# Redesigning a minibinder against a bacterial Trm112 family protein

Target, a bacterial Trm112 family protein: MIDKELLAILACPDTRQPLALAGSDVIERINAAISAGTQKNVGGALVDTALEAGLVREDGARVYPIRDGIPVLLSEEGLPVSS

Starting minibinder: MKKKEKKKYKLIILFLFAQLILLYKKKGSSKAKEFVEKFKKIKSKNSSKGELLNFFKDLYRYLQKHGVNFFRLDEEEKEEIFKKAADFYFKEIQ

The two are predicted to dock like this:
Amino acid sequence: MIDKELLAILACPDTRQPLALAGSDVIERINAAISAGTQKNVGGALVDTALEAGLVREDGARVYPIRDGIPVLLSEEGLPVSS
Amino acid sequence: MKKKEKKKYKLIILFLFAQLILLYKKKGSSKAKEFVEKFKKIKSKNSSKGELLNFFKDLYRYLQKHGVNFFRLDEEEKEEIFKKAADFYFKEIQ
Repeated sequence: MIDKELLAILACPDTRQPLALAGSDVIERINAAISAGTQKNVGGALVDTALEAGLVREDGARVYPIRDGIPVLLSEEGLPVSS
Repeated sequence: MKKKEKKKYKLIILFLFAQLILLYKKKGSSKAKEFVEKFKKIKSKNSSKGELLNFFKDLYRYLQKHGVNFFRLDEEEKEEIFKKAADFYFKEIQ
């Protein structure tokens, strides 16, 4: 579980929008795309490891993974959210 | 400094280094390696609070330059966070 005080001061590195802990529906959508072999990150790399958790951007369009309890806030590691 | 506040600044410092390490793993930059080595020297030297403050500010500027611009804070708020992180870490290395 990410510390709430830390989360409150974090933002998307590209758009500076606030981030929130992603709900299970968002994580399941991303993981379905990962399982199907269709999820790329912003840097163009295919993501092949399911997310246990992530931070969703306020507009819903990007998720940053949390790996081993650590948010990954490198711009290129963001996961675009598509329907 | 209260116990809860110590935890906050410890987490902030750890988070900064986690992003630096992730950036280093991805890009292999000699500059990122330089920051890691400088931090190790801070722990083995009798660094001043001013040196720690400048280190954290320089580290964040480097991260910002490479697309790791993650604080929702104005410049004065960032300065305050880095001052408190420096104060926290200075006491830890005494």

All structures here are computer models, and every effect on binding is a prediction drawn from them rather than a measurement.

## Trial 1: L23E

Binder L23, on the first helix, packs against target L74. With glutamate there, predicted affinity is lower, and the complex has no reliable placement. A carboxylate is probably a poor neighbour for a leucine, which offers nothing to compensate for lost water.

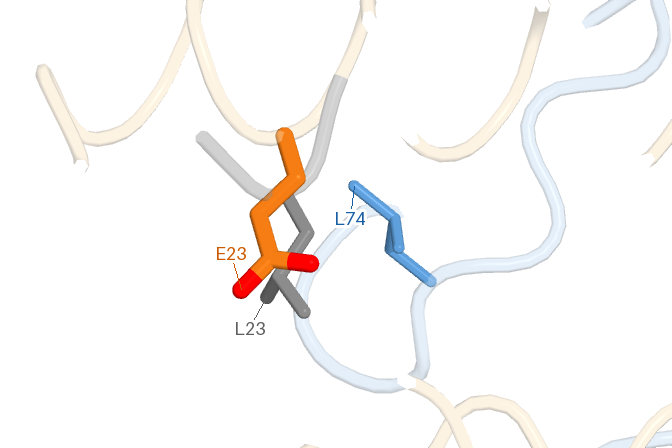
L23E beside target L74, with the old side chain gray, the new one orange and target residues blue. These views use one predicted model apiece and draw its polar contacts as dashes; the text follows the consensus of the predictions, so the two can differ.

## Trial 2: I12M, Q19I, G67T and F70V

On the first helix, I12 grazes target L6 and I9, while Q19 hydrogen-bonds to the backbone of target P71 and L73. In the binder's loop, G67 makes a backbone hydrogen bond with target S75, and F70 makes one with A11 while packing against L10 and L73.

The combination is predicted to bind worse and cannot be positioned with confidence. Isoleucine cannot make the glutamine's hydrogen bonds, and valine fills less space than phenylalanine, but no single replacement can be blamed.

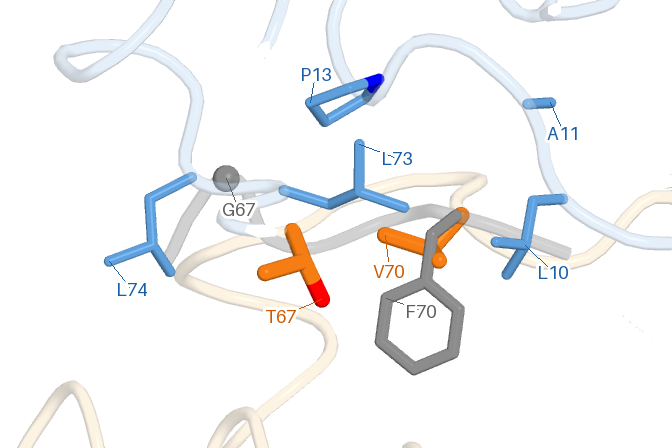
F70V and G67T with target L10, A11, P13, L73 and L74.

## Trial 3: F71L

Loop residue F71 rests on target I9, and its backbone hydrogen-bonds to target R16. Leucine raises predicted affinity, and F71L enters the parent sequence, the best design so far.

Both interactions survive, so an aromatic ring seems unnecessary. The first helix adds contacts with target I2, L6 and I9, although binder F15 leaves target L73 and binder R72 leaves L10. The smaller side chain may let the binder settle more comfortably.

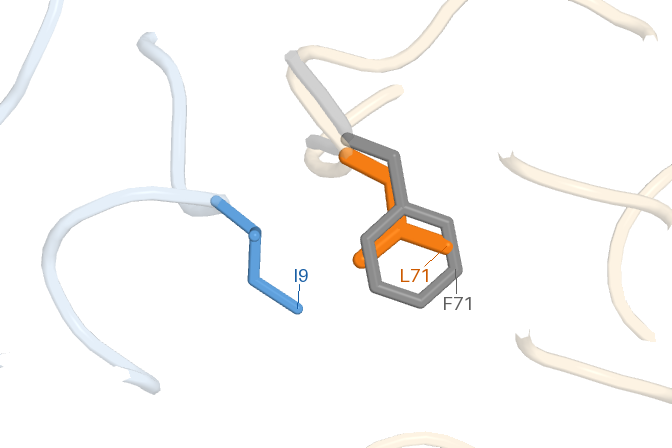
F71L next to target I9.

## Trial 4: F70L

The same replacement moves one position back, to the phenylalanine lying against target L10 and L73. This variant is predicted to bind far worse, with no dependable pose. The ring probably spans those two leucines in a way that a smaller aliphatic group cannot, which would also fit the earlier combination containing F70V.

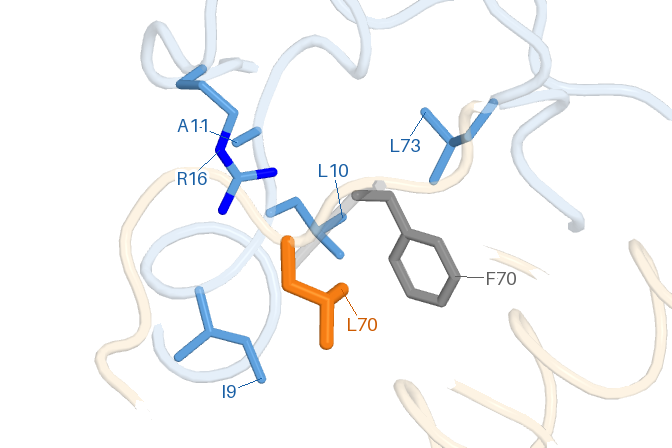
F70L, overlaid on the earlier design's pose, with target I9, L10, A11, R16 and L73.

## Trial 5: N69Q

Binder N69 hydrogen-bonds to target R16 through both its backbone and its side chain. Predicted affinity falls with glutamine. Both bonds disappear, leaving only glancing contact with target I9 to P13 and R16, and packing along the first helix shifts. The extra methylene may carry the amide past its partner.

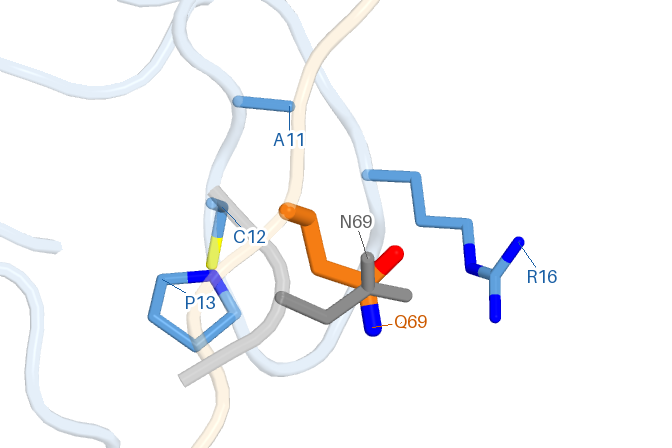
N69Q near target A11, C12, P13 and R16.

## Trial 6: R72Y

R72, in the binder's loop, packs on target I9, A11 and P18 and shares a backbone hydrogen bond with I9. Tyrosine brings a large drop in predicted affinity, and the binder's position becomes uncertain. A rigid ring presumably cannot follow the surface as arginine's long, flexible chain does.

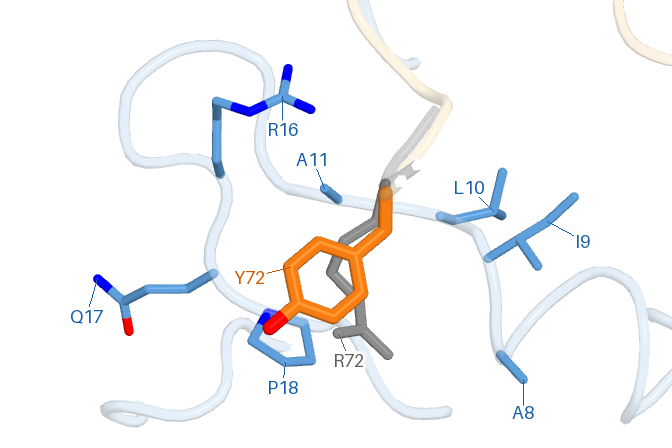
R72Y among target A8, I9, A11 and P18.

## Trial 7: L11Q

Binder L11, on the first helix, packs against target L6. With glutamine, the design is predicted to bind far better, and L11Q joins the parent sequence.

Q11 hydrogen-bonds to the backbone of target M1 and D3 and packs on I2. Nearby, binder K7 gains a hydrogen bond to the M1 backbone, and both K7 and K8 pack on D3, while binder I12 loses touch with target I9. The amide likely secures the target's N-terminus by satisfying exposed backbone groups, which leucine cannot do.

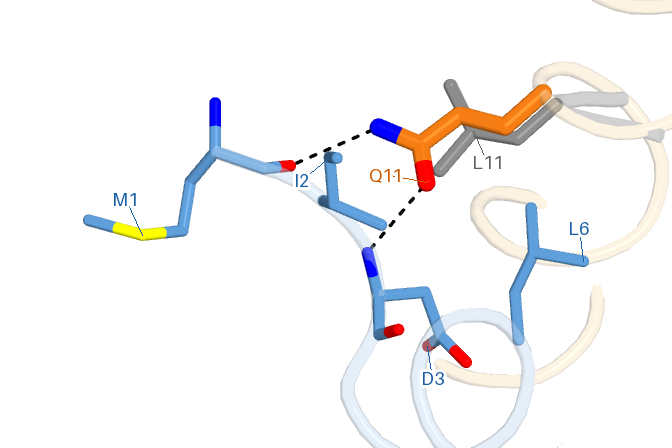
L11Q with target M1, I2, D3 and L6.

## Trial 8: N69K

In the current parent sequence, N69 packs against target R16 as well as making its two hydrogen bonds. Predicted affinity is much lower with lysine, and no convincing pose emerges. Losing the amide and placing a positive charge beside an arginine are both plausible costs.

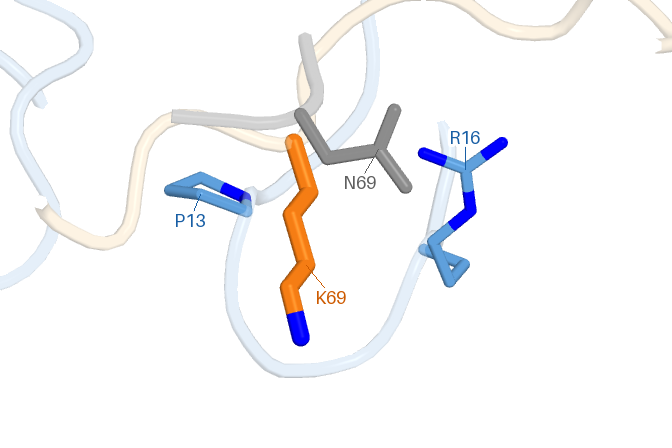
N69K beside target P13 and R16.

## Trial 9: K8T

K8, on the binder's first helix, lies against target D3 and forms a salt bridge with E5. The threonine variant is predicted to bind worse. T8 hydrogen-bonds to D3 and packs on L6 but no longer reaches E5, suggesting that a short side chain covers too little of this patch.

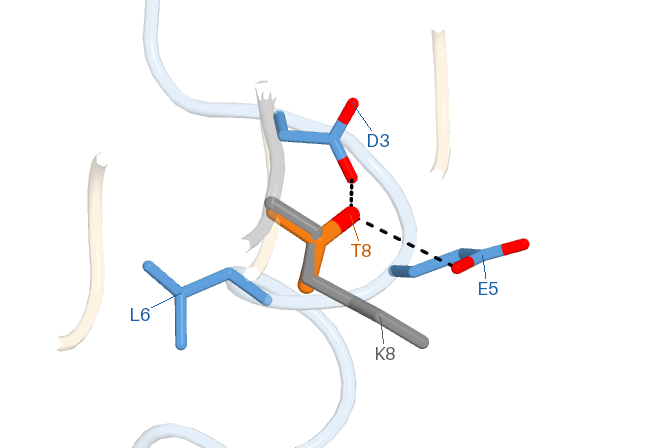
K8T with target D3, E5 and L6.

## Trial 10: R72G

Besides its contacts with target I9, A11 and P18, binder R72 hydrogen-bonds to the backbone of A8 in this model. Removing the side chain lowers predicted affinity sharply.

Glycine keeps only the backbone bond with I9. Binder L22 also leaves target L74, and new contacts at target E5 and S75 do not compensate. Together with the tyrosine result, this suggests that arginine's particular shape and hydrogen bonding matter. Glycine may also loosen the loop.

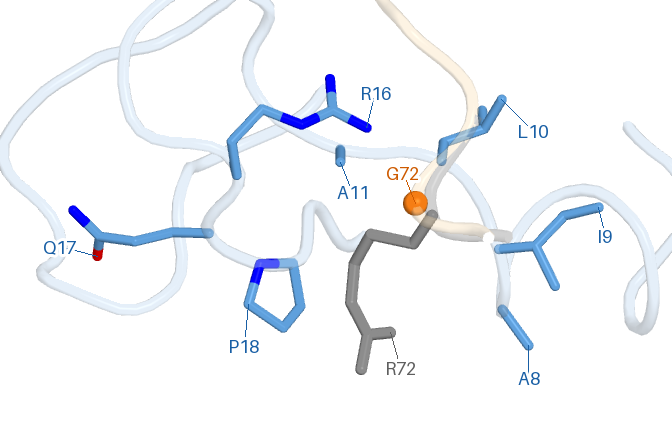
R72G among target A8, I9, A11 and P18.

## Trial 11: K8S

Serine now replaces the lysine that spans target D3 and E5. The result is predicted to bind far worse. S8 only brushes D3 and L6, binder K7 loses its hold on target M1 and D3, and Q11 shifts from target I2 to L6. Shortening position 8 appears to unsettle its neighbours too.

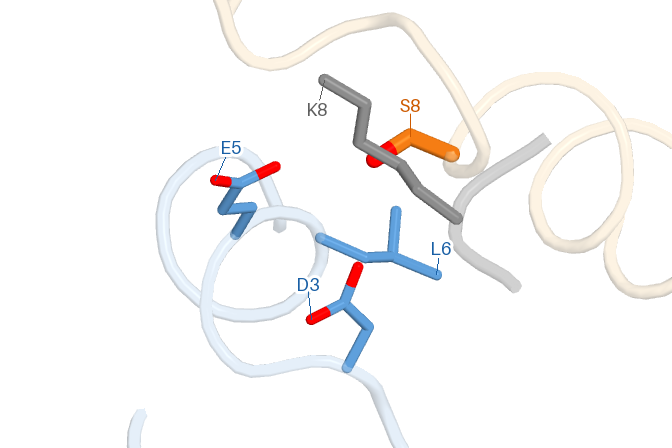
K8S with target D3, E5 and L6.

## Trial 12: Q19N

Binder Q19 hydrogen-bonds to the backbone of target P71 and L73 and packs on L73. Predicted affinity is higher with asparagine, so Q19N is carried forward.

N19 makes the same contacts. Elsewhere, binder K27 gains a salt bridge with target E76, G67 a backbone bond with S75, and N69 a contact with P13, while binder L22 loses target V72. The shorter amide may draw the helix into a better fit.

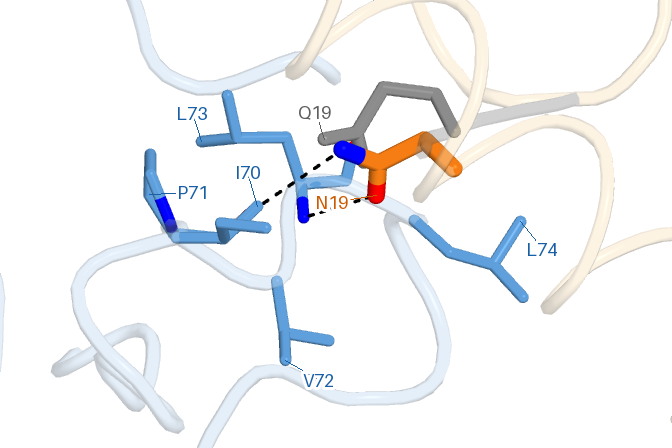
Q19N alongside target I70 to L74.

## Trial 13: L22Q

L22, further along the same helix, packs against target L74. Glutamine lowers predicted affinity. Q22 still touches L74, and binder N19 and K26 add contacts with target L74 and E77, so the contacts alone do not explain the loss. A polar amide may simply suit this hydrophobic surface less well.

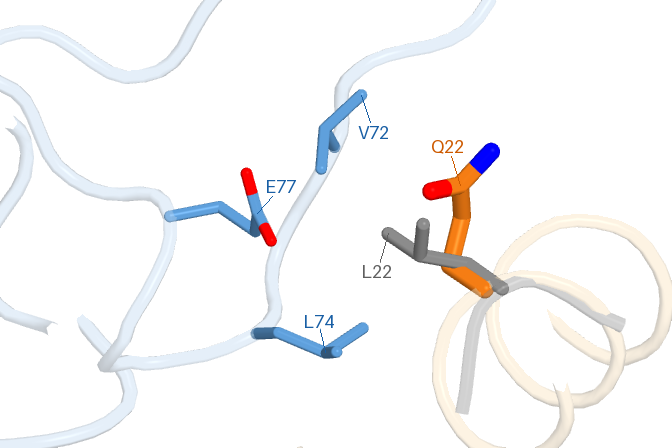
L22Q with target V72, L74 and E77.

## Trial 14: K8M

Methionine takes the place of binder K8, with its packing on target D3 and salt bridge to E5. Predicted affinity is essentially unchanged, and the parent sequence keeps lysine. M8 packs on D3, E5 and L6 without any charge. Set beside threonine and serine, this suggests that length matters more here than the salt bridge.

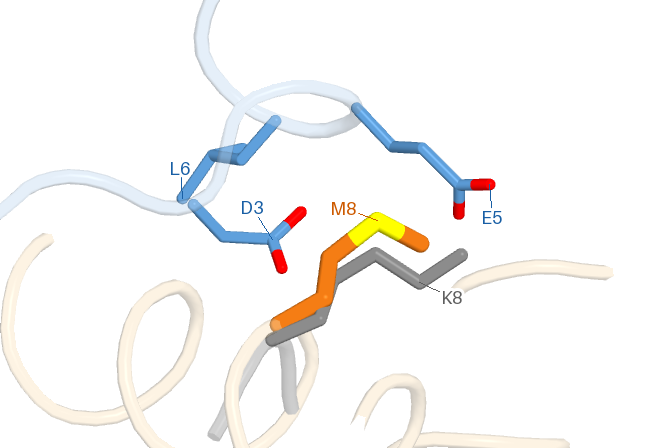
K8M with target D3, E5 and L6.

## Trial 15: N69K

This replacement returns in a parent sequence carrying N19, where N69 touches target P13 and hydrogen-bonds twice to R16. The variant is predicted to bind far worse. K69 packs on both residues and retains the backbone bond, but the side-chain bond is gone. As with glutamine, losing asparagine's interaction with R16 is a likely cost.

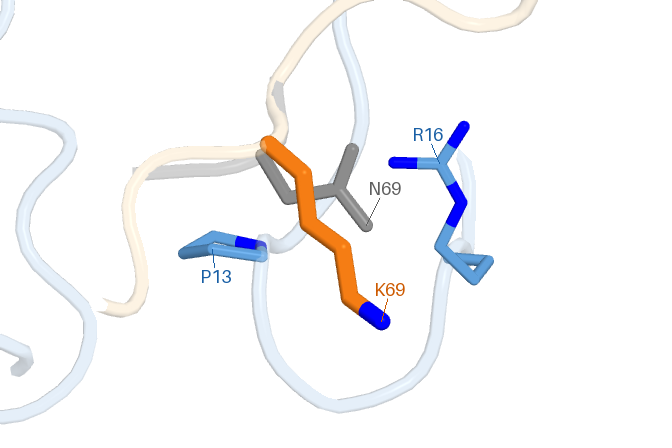
N69K beside target P13 and R16.

## Trial 16: I12L, K26R, Q64S and N69K

On the first helix, I12 packs on target L6 and K26 forms a salt bridge with target E77. Q64, on the third helix, has no consistent target contact, and N69 engages target P13 and R16. Together the four replacements are predicted to bind better, and all enter the parent sequence.

L12 stays on L6, R26 keeps the salt bridge and adds packing on target L74, and S64 still makes no lasting contact. K69 keeps its backbone bond and packs on R16, despite the nearby like charge. Because N69K alone lowered predicted affinity twice, the other replacements may offset it or change its surroundings. The added reach of R26 could contribute, but nothing isolates it.

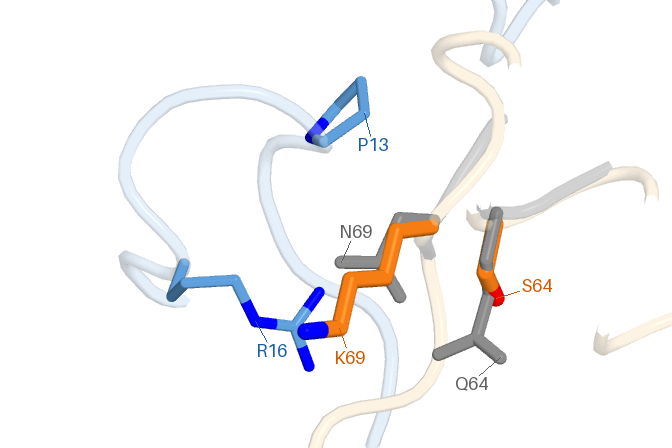
N69K and Q64S, with target P13 and R16.

## Trial 17: K7Q

Binder K7 hydrogen-bonds to the backbone of target M1 and packs on D3. Glutamine leaves predicted affinity about level, so lysine stays. Q7 keeps the hydrogen bond but loses the D3 contact, suggesting that a neutral donor is enough.

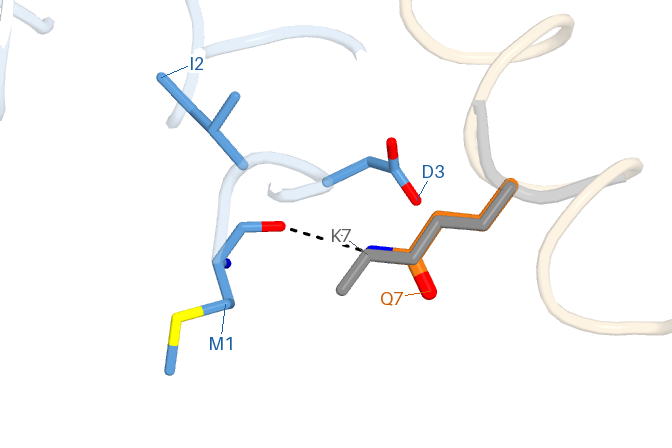
K7Q with target M1, I2 and D3.

## The final design

The best design comes from trial 16 and carries L11Q, I12L, Q19N, K26R, Q64S, N69K and F71L. It is predicted to bind far better than the starting minibinder, with a confidently modelled interface.

Final sequence: MKKKEKKKYKQLILFLFANLILLYKRKGSSKAKEFVEKFKKIKSKNSSKGELLNFFKDLYRYLSKHGVKFLRLDEEEKEEIFKKAADFYFKEIQ

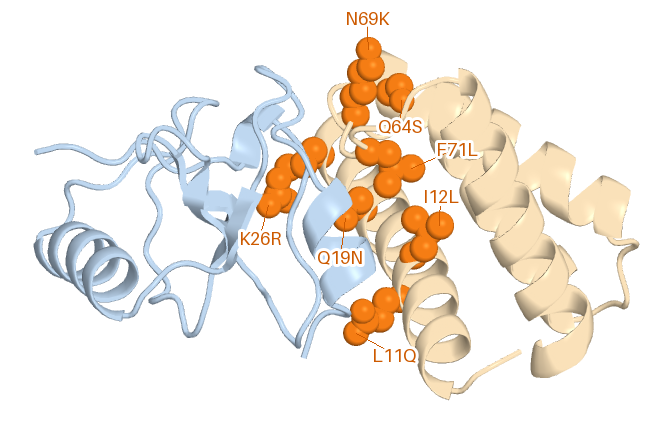
The final complex, with the target pale blue, the binder pale orange and side chains that differ from the start as orange spheres.

## What this target wants

On the binder's first helix, the predictions favor amides facing exposed target backbone: glutamine at 11 for M1 and D3, and asparagine at 19 for P71 and L73. Position 8 prefers a long side chain, charged or not, and position 7 accepts lysine or glutamine. Leucines at 22 and 23 are favored over the polar replacements tried near target L74. Binder F15 covers target I2, L6, I70 and P71, and basic residues at 4, 26 and 27 pair with target E5, E77 and E76, though none of these was tested alone.

In the loop, the predictions favor phenylalanine at 70 against target L10 and L73, leucine at 71 against I9, and arginine at 72 across I9, A11 and P18. At 69, facing target R16, asparagine beats both single replacements, and lysine appears in an improved design only with other changes. The models argue against shortening position 8, shrinking F70, or exchanging R72 for tyrosine or glycine.